Student: The target is the PH domain of FYVE, RhoGEF and PH domain-containing protein 3 from Pongo abelii: PSLLCGPLRLSESGETWSEVWAAIPMSDPQVLHLQGGSQDGWLPRTIPLPSCKLSVPDPEERLDSGHVWKLQWAKQSWYLSASSAELQQRWLETLSTAAR

The starting nanobody is: AVQLQASGGGFVQPGGSLRLSCAASGFTFSLYRMGWFRQAPGKEREFVSAIRTFGGTTYYADSVKGRFTISRDNSKNTVYLQMNSLRAEDTATYYCARFTFLSDEDSLAEEDVSVWGQGTQVTVSS

Computed backbone of the complex, before any changes:
Amino acid sequence: PSLLCGPLRLSESGETWSEVWAAIPMSDPQVLHLQGGSQDGWLPRTIPLPSCKLSVPDPEERLDSGHVWKLQWAKQSWYLSASSAELQQRWLETLSTAAR
Amino acid sequence: AVQLQASGGGFVQPGGSLRLSCAASGFTFSLYRMGWFRQAPGKEREFVSAIRTFGGTTYYADSVKGRFTISRDNSKNTVYLQMNSLRAEDTATYYCARFTFLSDEDSLAEEDVSVWGQGTQVTVSS
């Protein structure tokens, strides 16, 4: 069971995007699990949310996917993209609470 | 272009009230924490108030608690500062600010502001 889960697109650069399954488990709602398919070559990751910074890129950054936000942890950054504005808002609300 | 346009300043007597408005454009307003800073002549700019992206939680500098109220109207892309029981020490240029990060407990320091408005003058004097 998950507090929130679903498909997102992920990019480290903002230019090359992969499909991932993202989940915040109810059993440990302070982590974000990211998992891609094997043909994508992307390995599963677990990101500790209380250490993260969240932001939304301004339109001038010209990212190739819509409904985007940036997740920063330590010295790493990821762009995440939802399929709709409603999903973007749900993810940002959930993540911002957990990332404190 | 990302812009913040503050207005509503003016001259008011001690004990009076003013309402500041800050109209935002060029970005998705509802996704950002917004706030107000102020700067009196010869002093450093200081935090006044902020309102979170989600849930409406508000933050206030100790000097303004109980007198100032921040609010937002996402349908009008506008953040407000209602200033009551004004004192001479509230005299300053008031700046609308957009913060970089969305977290509830992120810093409210000047360094975490990504966009500044041009400011509006508030003068409290007999």

All structures and binding outcomes here are computed predictions, and none comes from an experiment.

What do F27P and E105P do, numbering sequentially along the chain?

Tutor: This mutant is predicted to bind far worse. The binder's Phe27 grazes target Asp58, and its Glu105 rests against target Arg100. With both prolines, no reliable pose emerges. Proline restricts the backbone and may distort either loop. The starting design stays as the parent, the best so far.

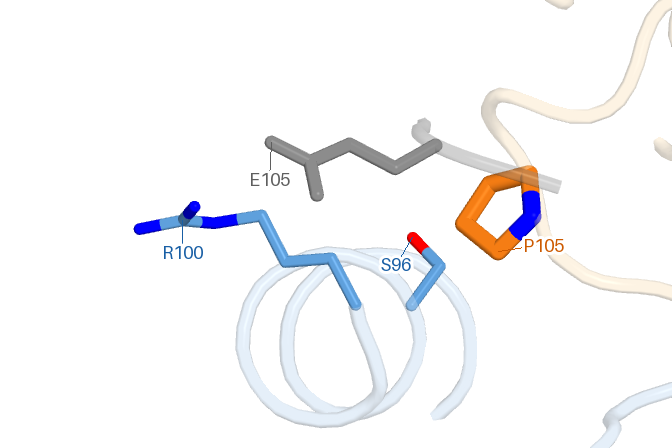
E105P overlaid on the parent's pose, with the old side chain gray, the new one orange, and target Ser96 and Arg100 blue. Only one of the repeated predictions is pictured each time, with dashes for its possible hydrogen bonds; the text follows the consensus of the predictions, so the two can differ.

Student: What about L31T with F54V?

Tutor: Predicted affinity is much lower. Leu31 in CDR1 touches target Val56 and Leu92, while Phe54 in CDR2 covers the target helix at Gln89, Leu92 and Glu93. The mutant cannot be placed with confidence, perhaps because smaller side chains cover this partly hydrophobic surface poorly.

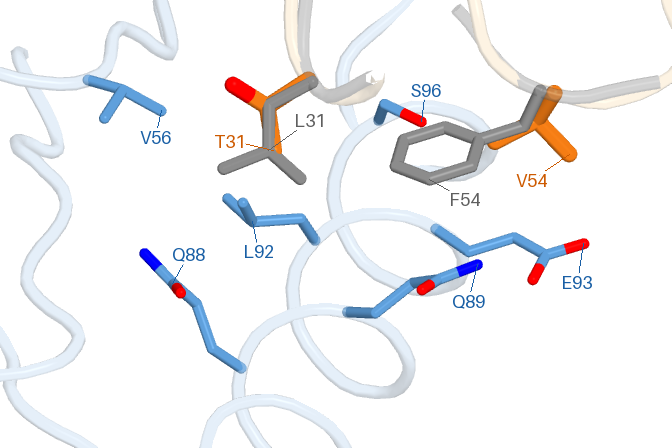
L31T and F54V overlaid on the parent's pose, near target Val56, Gln89, Leu92 and Glu93.

Student: And G26M with F54Y?

Tutor: They are predicted to impair binding severely. The binder's Gly26 only brushes target Pro59, whereas its Phe54 lies on the helix. Losing glycine's flexibility or adding a hydroxyl could matter, but without a dependable pose the cause stays open.

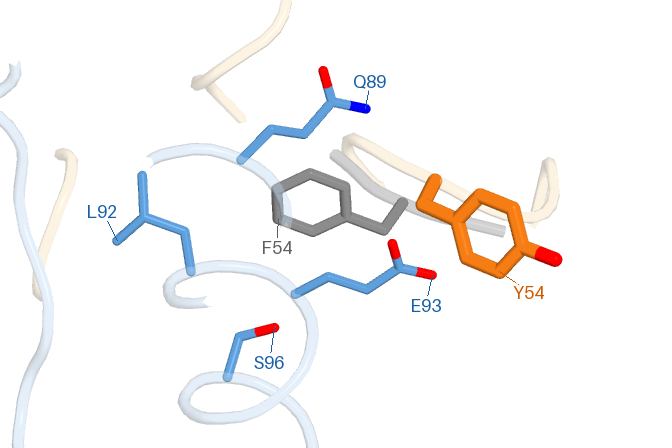
F54Y overlaid on the parent's pose, near target Gln89, Leu92 and Glu93.

Student: How does F101D fare alone?

Tutor: It is computed to be strongly unfavorable. Phe101 in CDR3 lies against target Lys53 and Ser55, and the mutant has no trustworthy pose. Aspartate might complement the lysine's charge, but probably cannot replace the ring's broad packing surface.

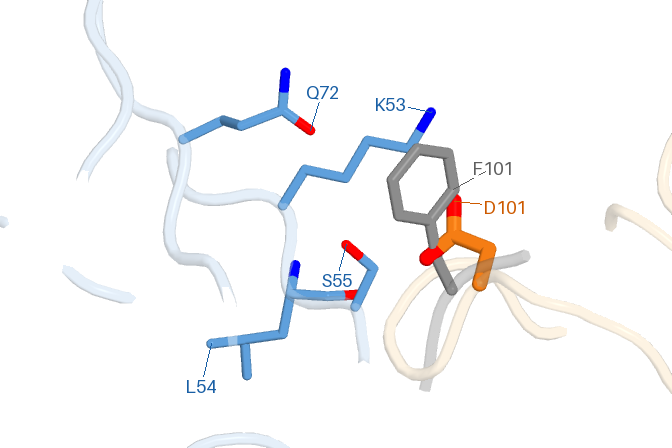
F101D with target Lys53, Ser55 and Gln72.

Student: What happens with S103N?

Tutor: This replacement is predicted to improve binding. The binder's Ser103 scarcely reaches target Ser96, Ala99 and Arg100. Asn103 packs against Ser96 and Ala99 and hydrogen-bonds to the target backbone at Cys52, Leu54 and Ala99. Its amide apparently reaches groups that serine's shorter side chain cannot. This mutant becomes the parent.

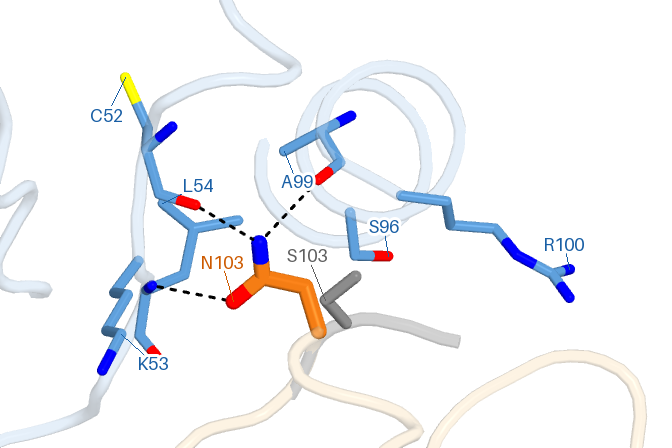
S103N with target Cys52, Leu54, Ser96 and Ala99.

Student: What about L31N with N103L?

Tutor: The pair is predicted to be very harmful, and no convincing pose results. The binder's Leu31, which touches target Val56 and Leu92, turns polar, while its position 103 loses the amide that bonds to the target backbone. Either change could be responsible.

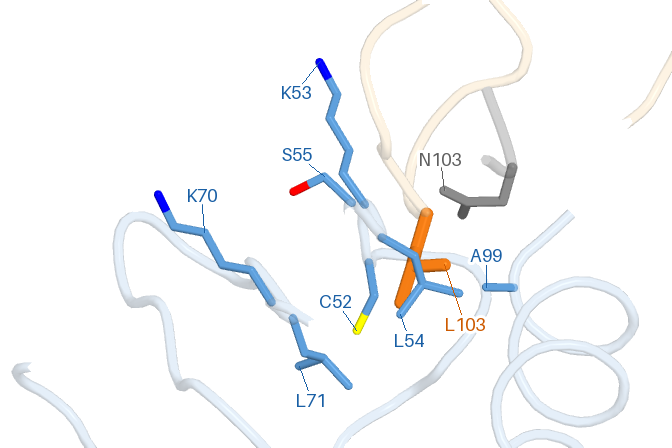
N103L overlaid on the parent's pose, near target Cys52, Leu54 and Ala99.

Student: And D104G with S107N?

Tutor: Predicted affinity is higher, and both replacements are carried forward. Neither old residue has a steady target contact. Now the binder's Gly104 makes a backbone-to-backbone hydrogen bond with target Arg100, and its Asn107 grazes target Lys53. Binder Arg52 also gains bonds to the target backbone at Ser96 and Arg100, although binder Leu31 loses target Leu92 and binder Asn103 loses target Ala99. Glycine may let the loop settle closer, but neither replacement is tested alone.

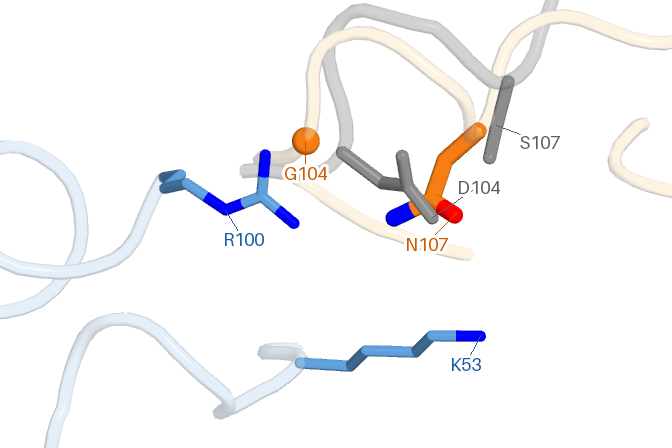
D104G and S107N with target Lys53 and Arg100.

Student: What does F101D do in this parent?

Tutor: It is again predicted to bind much worse. Here the binder's Phe101 packs against target Lys53, Ser55 and Gln72. Aspartate keeps only Lys53, forming a salt bridge, and binder Gly104 loses its bond to target Arg100. The charge pair seems a poor trade for the ring.

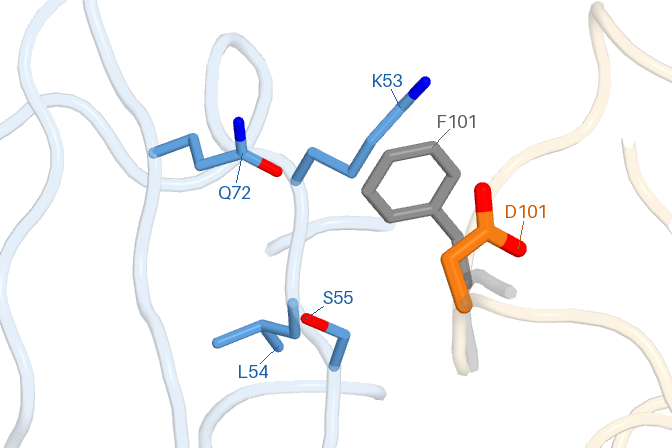
F101D with target Lys53, Leu54, Ser55 and Gln72.

Student: How about F101W with N103Y?

Tutor: Together they are computed to be highly unfavorable. The binder's Trp101 keeps the ring's contacts and adds target Leu54. Its Tyr103 packs more widely and bonds to the target backbone at Leu49 and Cys52, instead of Cys52 and Leu54. Binder Leu31 regains target Leu92, but binder Tyr32 stops packing against target Val56, and the bond from binder Gly104 disappears. The larger rings may displace their neighbors.

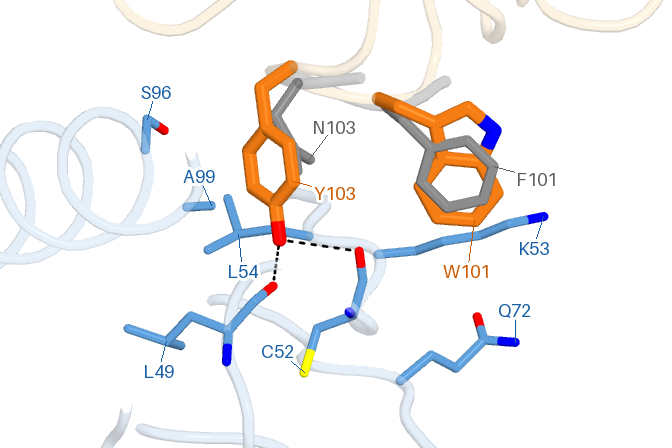
F101W and N103Y with target Leu49, Cys52, Leu54 and Gln72.

Student: And N103M with N107R?

Tutor: Predicted affinity is far lower. The binder's Met103 touches target Cys52 through Leu54, plus Ser96, Ala99 and Arg100, but lacks asparagine's hydrogen bonds. Its Arg107 puts positive charge beside target Lys53, and its Arg52 loses the bond to target Arg100. Both lost bonds and repulsion plausibly contribute.

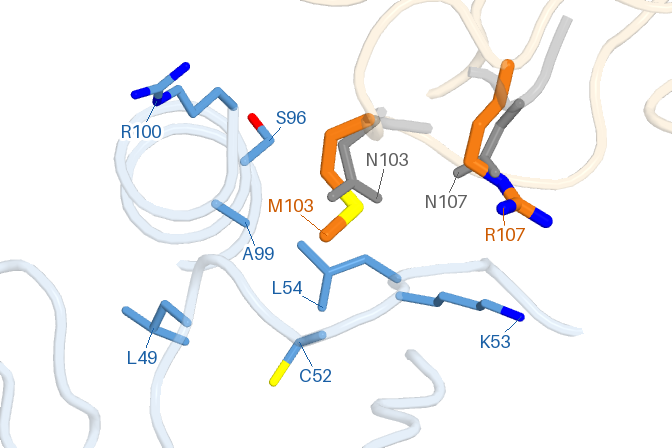
N103M and N107R with target Cys52, Lys53, Leu54 and Arg100.

Student: What comes of N103V with G104D?

Tutor: They are predicted to impair binding greatly. The binder's Val103 merely rests on target Ser96, and its Asp104 brushes target Lys53, so both positions lose their hydrogen bonds. Binder Arg52 loses its bonds too and sits near the like charge of target Arg100. New packing by binder Val2 and Leu31, against target Asp58 and Leu92 respectively, apparently cannot compensate.

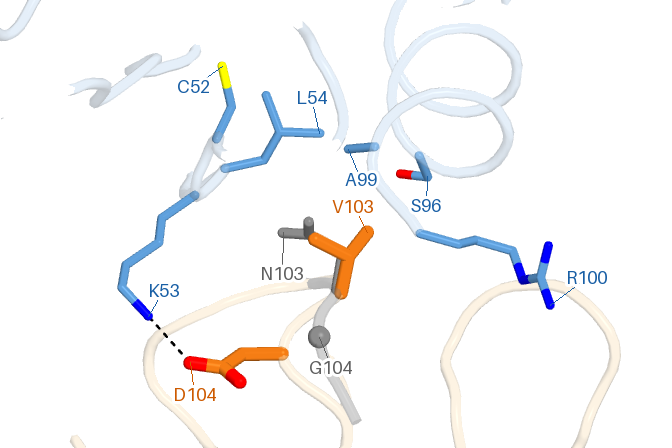
N103V and G104D with target Lys53, Ser96 and Arg100.

Student: What about F101H?

Tutor: This mutant is predicted to bind far worse. Histidine touches target Lys53 and Leu54 and hydrogen-bonds to Gln72, but gives up phenylalanine's packing against Ser55 and Gln72. Binder Arg52 also loses its bond to target Arg100. A smaller, more polar ring seems to suit this surface less well.

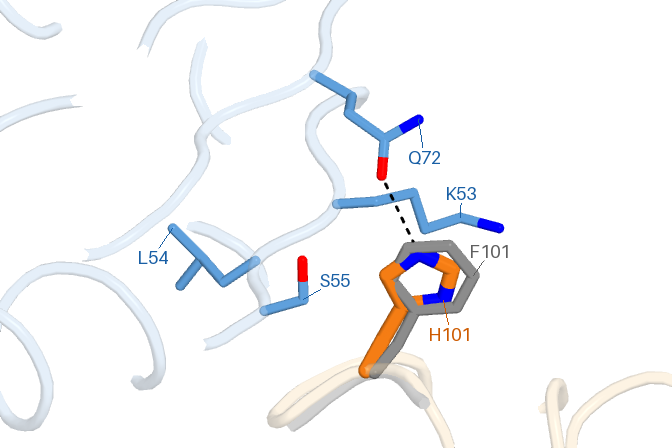
F101H with target Lys53, Leu54, Ser55 and Gln72.

Student: And F101I with G104E?

Tutor: The combination is predicted to be very harmful, leaving no reliable pose. Isoleucine lacks the flat ring that covers target Lys53, Ser55 and Gln72, and glutamate may disfavor the loop shape that lets glycine bond to target Arg100. Their effects cannot be separated.

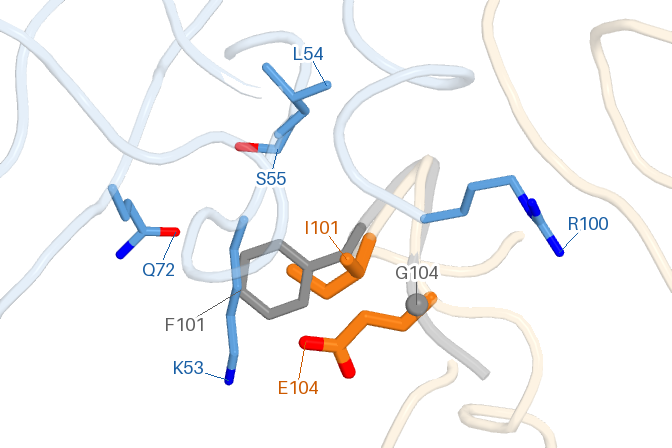
F101I and G104E with target Lys53, Ser55, Gln72 and Arg100.

Student: How does L102Q with G104E fare?

Tutor: Predicted affinity is much lower. In the parent, the binder's Leu102 pairs its backbone with target Leu54 and packs against Leu54, Ser55, Val56 and Leu92. The mutant's placement is uncertain. Glutamine may be too polar for that largely hydrophobic patch, though losing the glycine could also explain it.

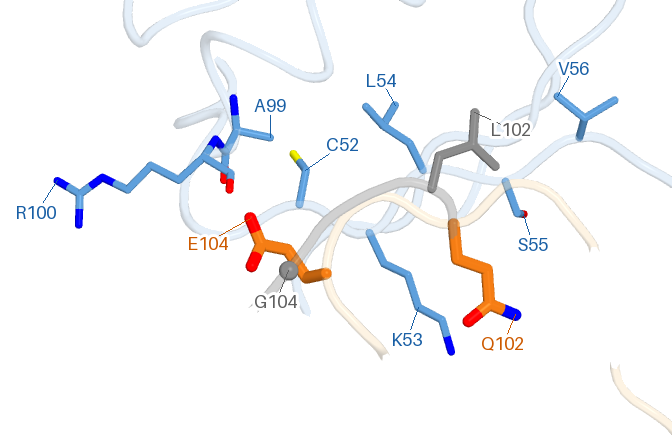
L102Q and G104E with target Leu54, Val56 and Arg100.

Student: What about T53P with G55S?

Tutor: This mutant is predicted to bind better and becomes the parent. Neither CDR2 position touches the target steadily, before or after, although binder Leu31 regains target Leu92. The replacements might steady the loop, but their own contacts do not explain the gain.

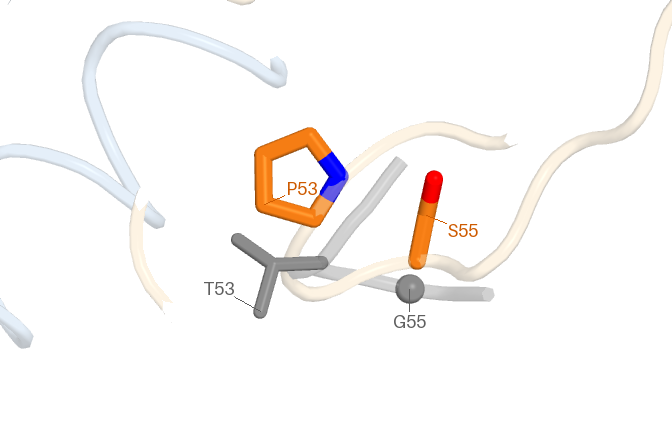
T53P and G55S, with no target residue close enough to draw.

Student: And L102Y?

Tutor: It is computed to be strongly unfavorable. In this parent, the binder's Leu102 packs against target Leu54 and shares a backbone hydrogen bond with it. Tyrosine yields no dependable pose, possibly because its bulky, hydroxyl-bearing ring disturbs that close pairing.

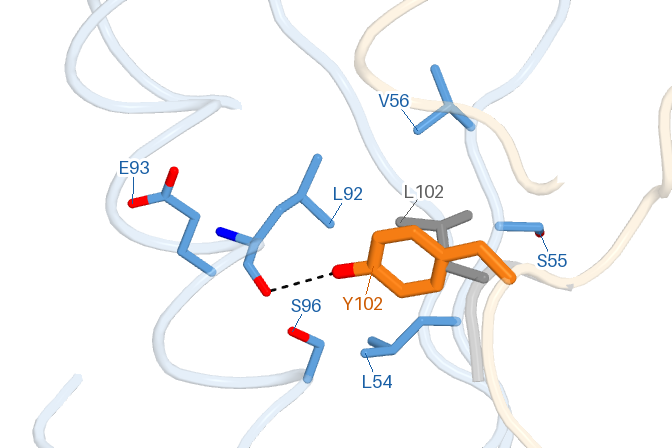
L102Y with target Leu54, Val56 and Leu92.

Student: Which design is best overall?

Tutor: The one carrying T53P, G55S, S103N, D104G and S107N. It has a confidently modelled interface and is predicted to bind far better than the start: AVQLQASGGGFVQPGGSLRLSCAASGFTFSLYRMGWFRQAPGKEREFVSAIRPFSGTTYYADSVKGRFTISRDNSKNTVYLQMNSLRAEDTATYYCARFTFLNGEDNLAEEDVSVWGQGTQVTVSS

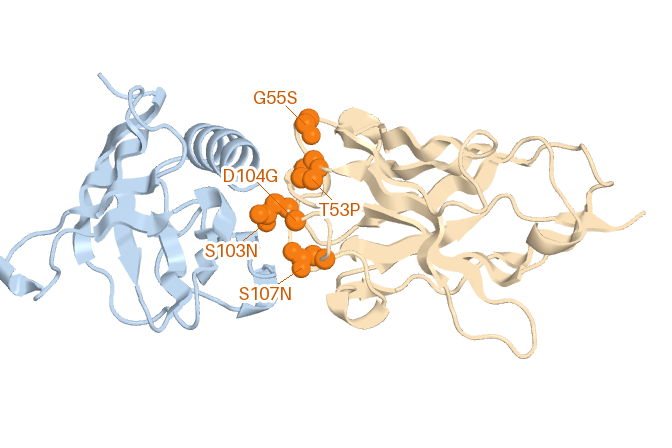
The whole final complex, with the target pale blue, the binder pale orange, and side chains that differ from the start as orange spheres.

Student: What does this target want from a binder?

Tutor: The predictions favor a CDR3 that hydrogen-bonds to exposed target backbone. Binder Leu102 pairs with target Leu54, the amide of binder Asn103 reaches target Cys52 and Leu54, and flexible binder Gly104 meets target Arg100. Beside them, binder Phe101 lays a nonpolar ring across target Lys53, Ser55 and Gln72. Single replacements support the choices at 101, 102 and 103, whereas the binder's Gly104, Asn107, Pro53 and Ser55 are supported only in pairs.

Around that core, the models keep hydrophobic binder Leu31 and Phe54 against target Leu92. The binder's Tyr32 and Arg52 bond to the target backbone at Val56 and Arg100 respectively, and its Arg98 forms a salt bridge with target Asp58, though those binder positions are never varied.

The predictions disfavor aspartate or histidine at binder position 101 and tyrosine at 102. More tentatively, they argue against shrinking the hydrophobic side chains, placing positive charge near target Lys53, or trading hydrogen bonds to the target backbone for extra bulk.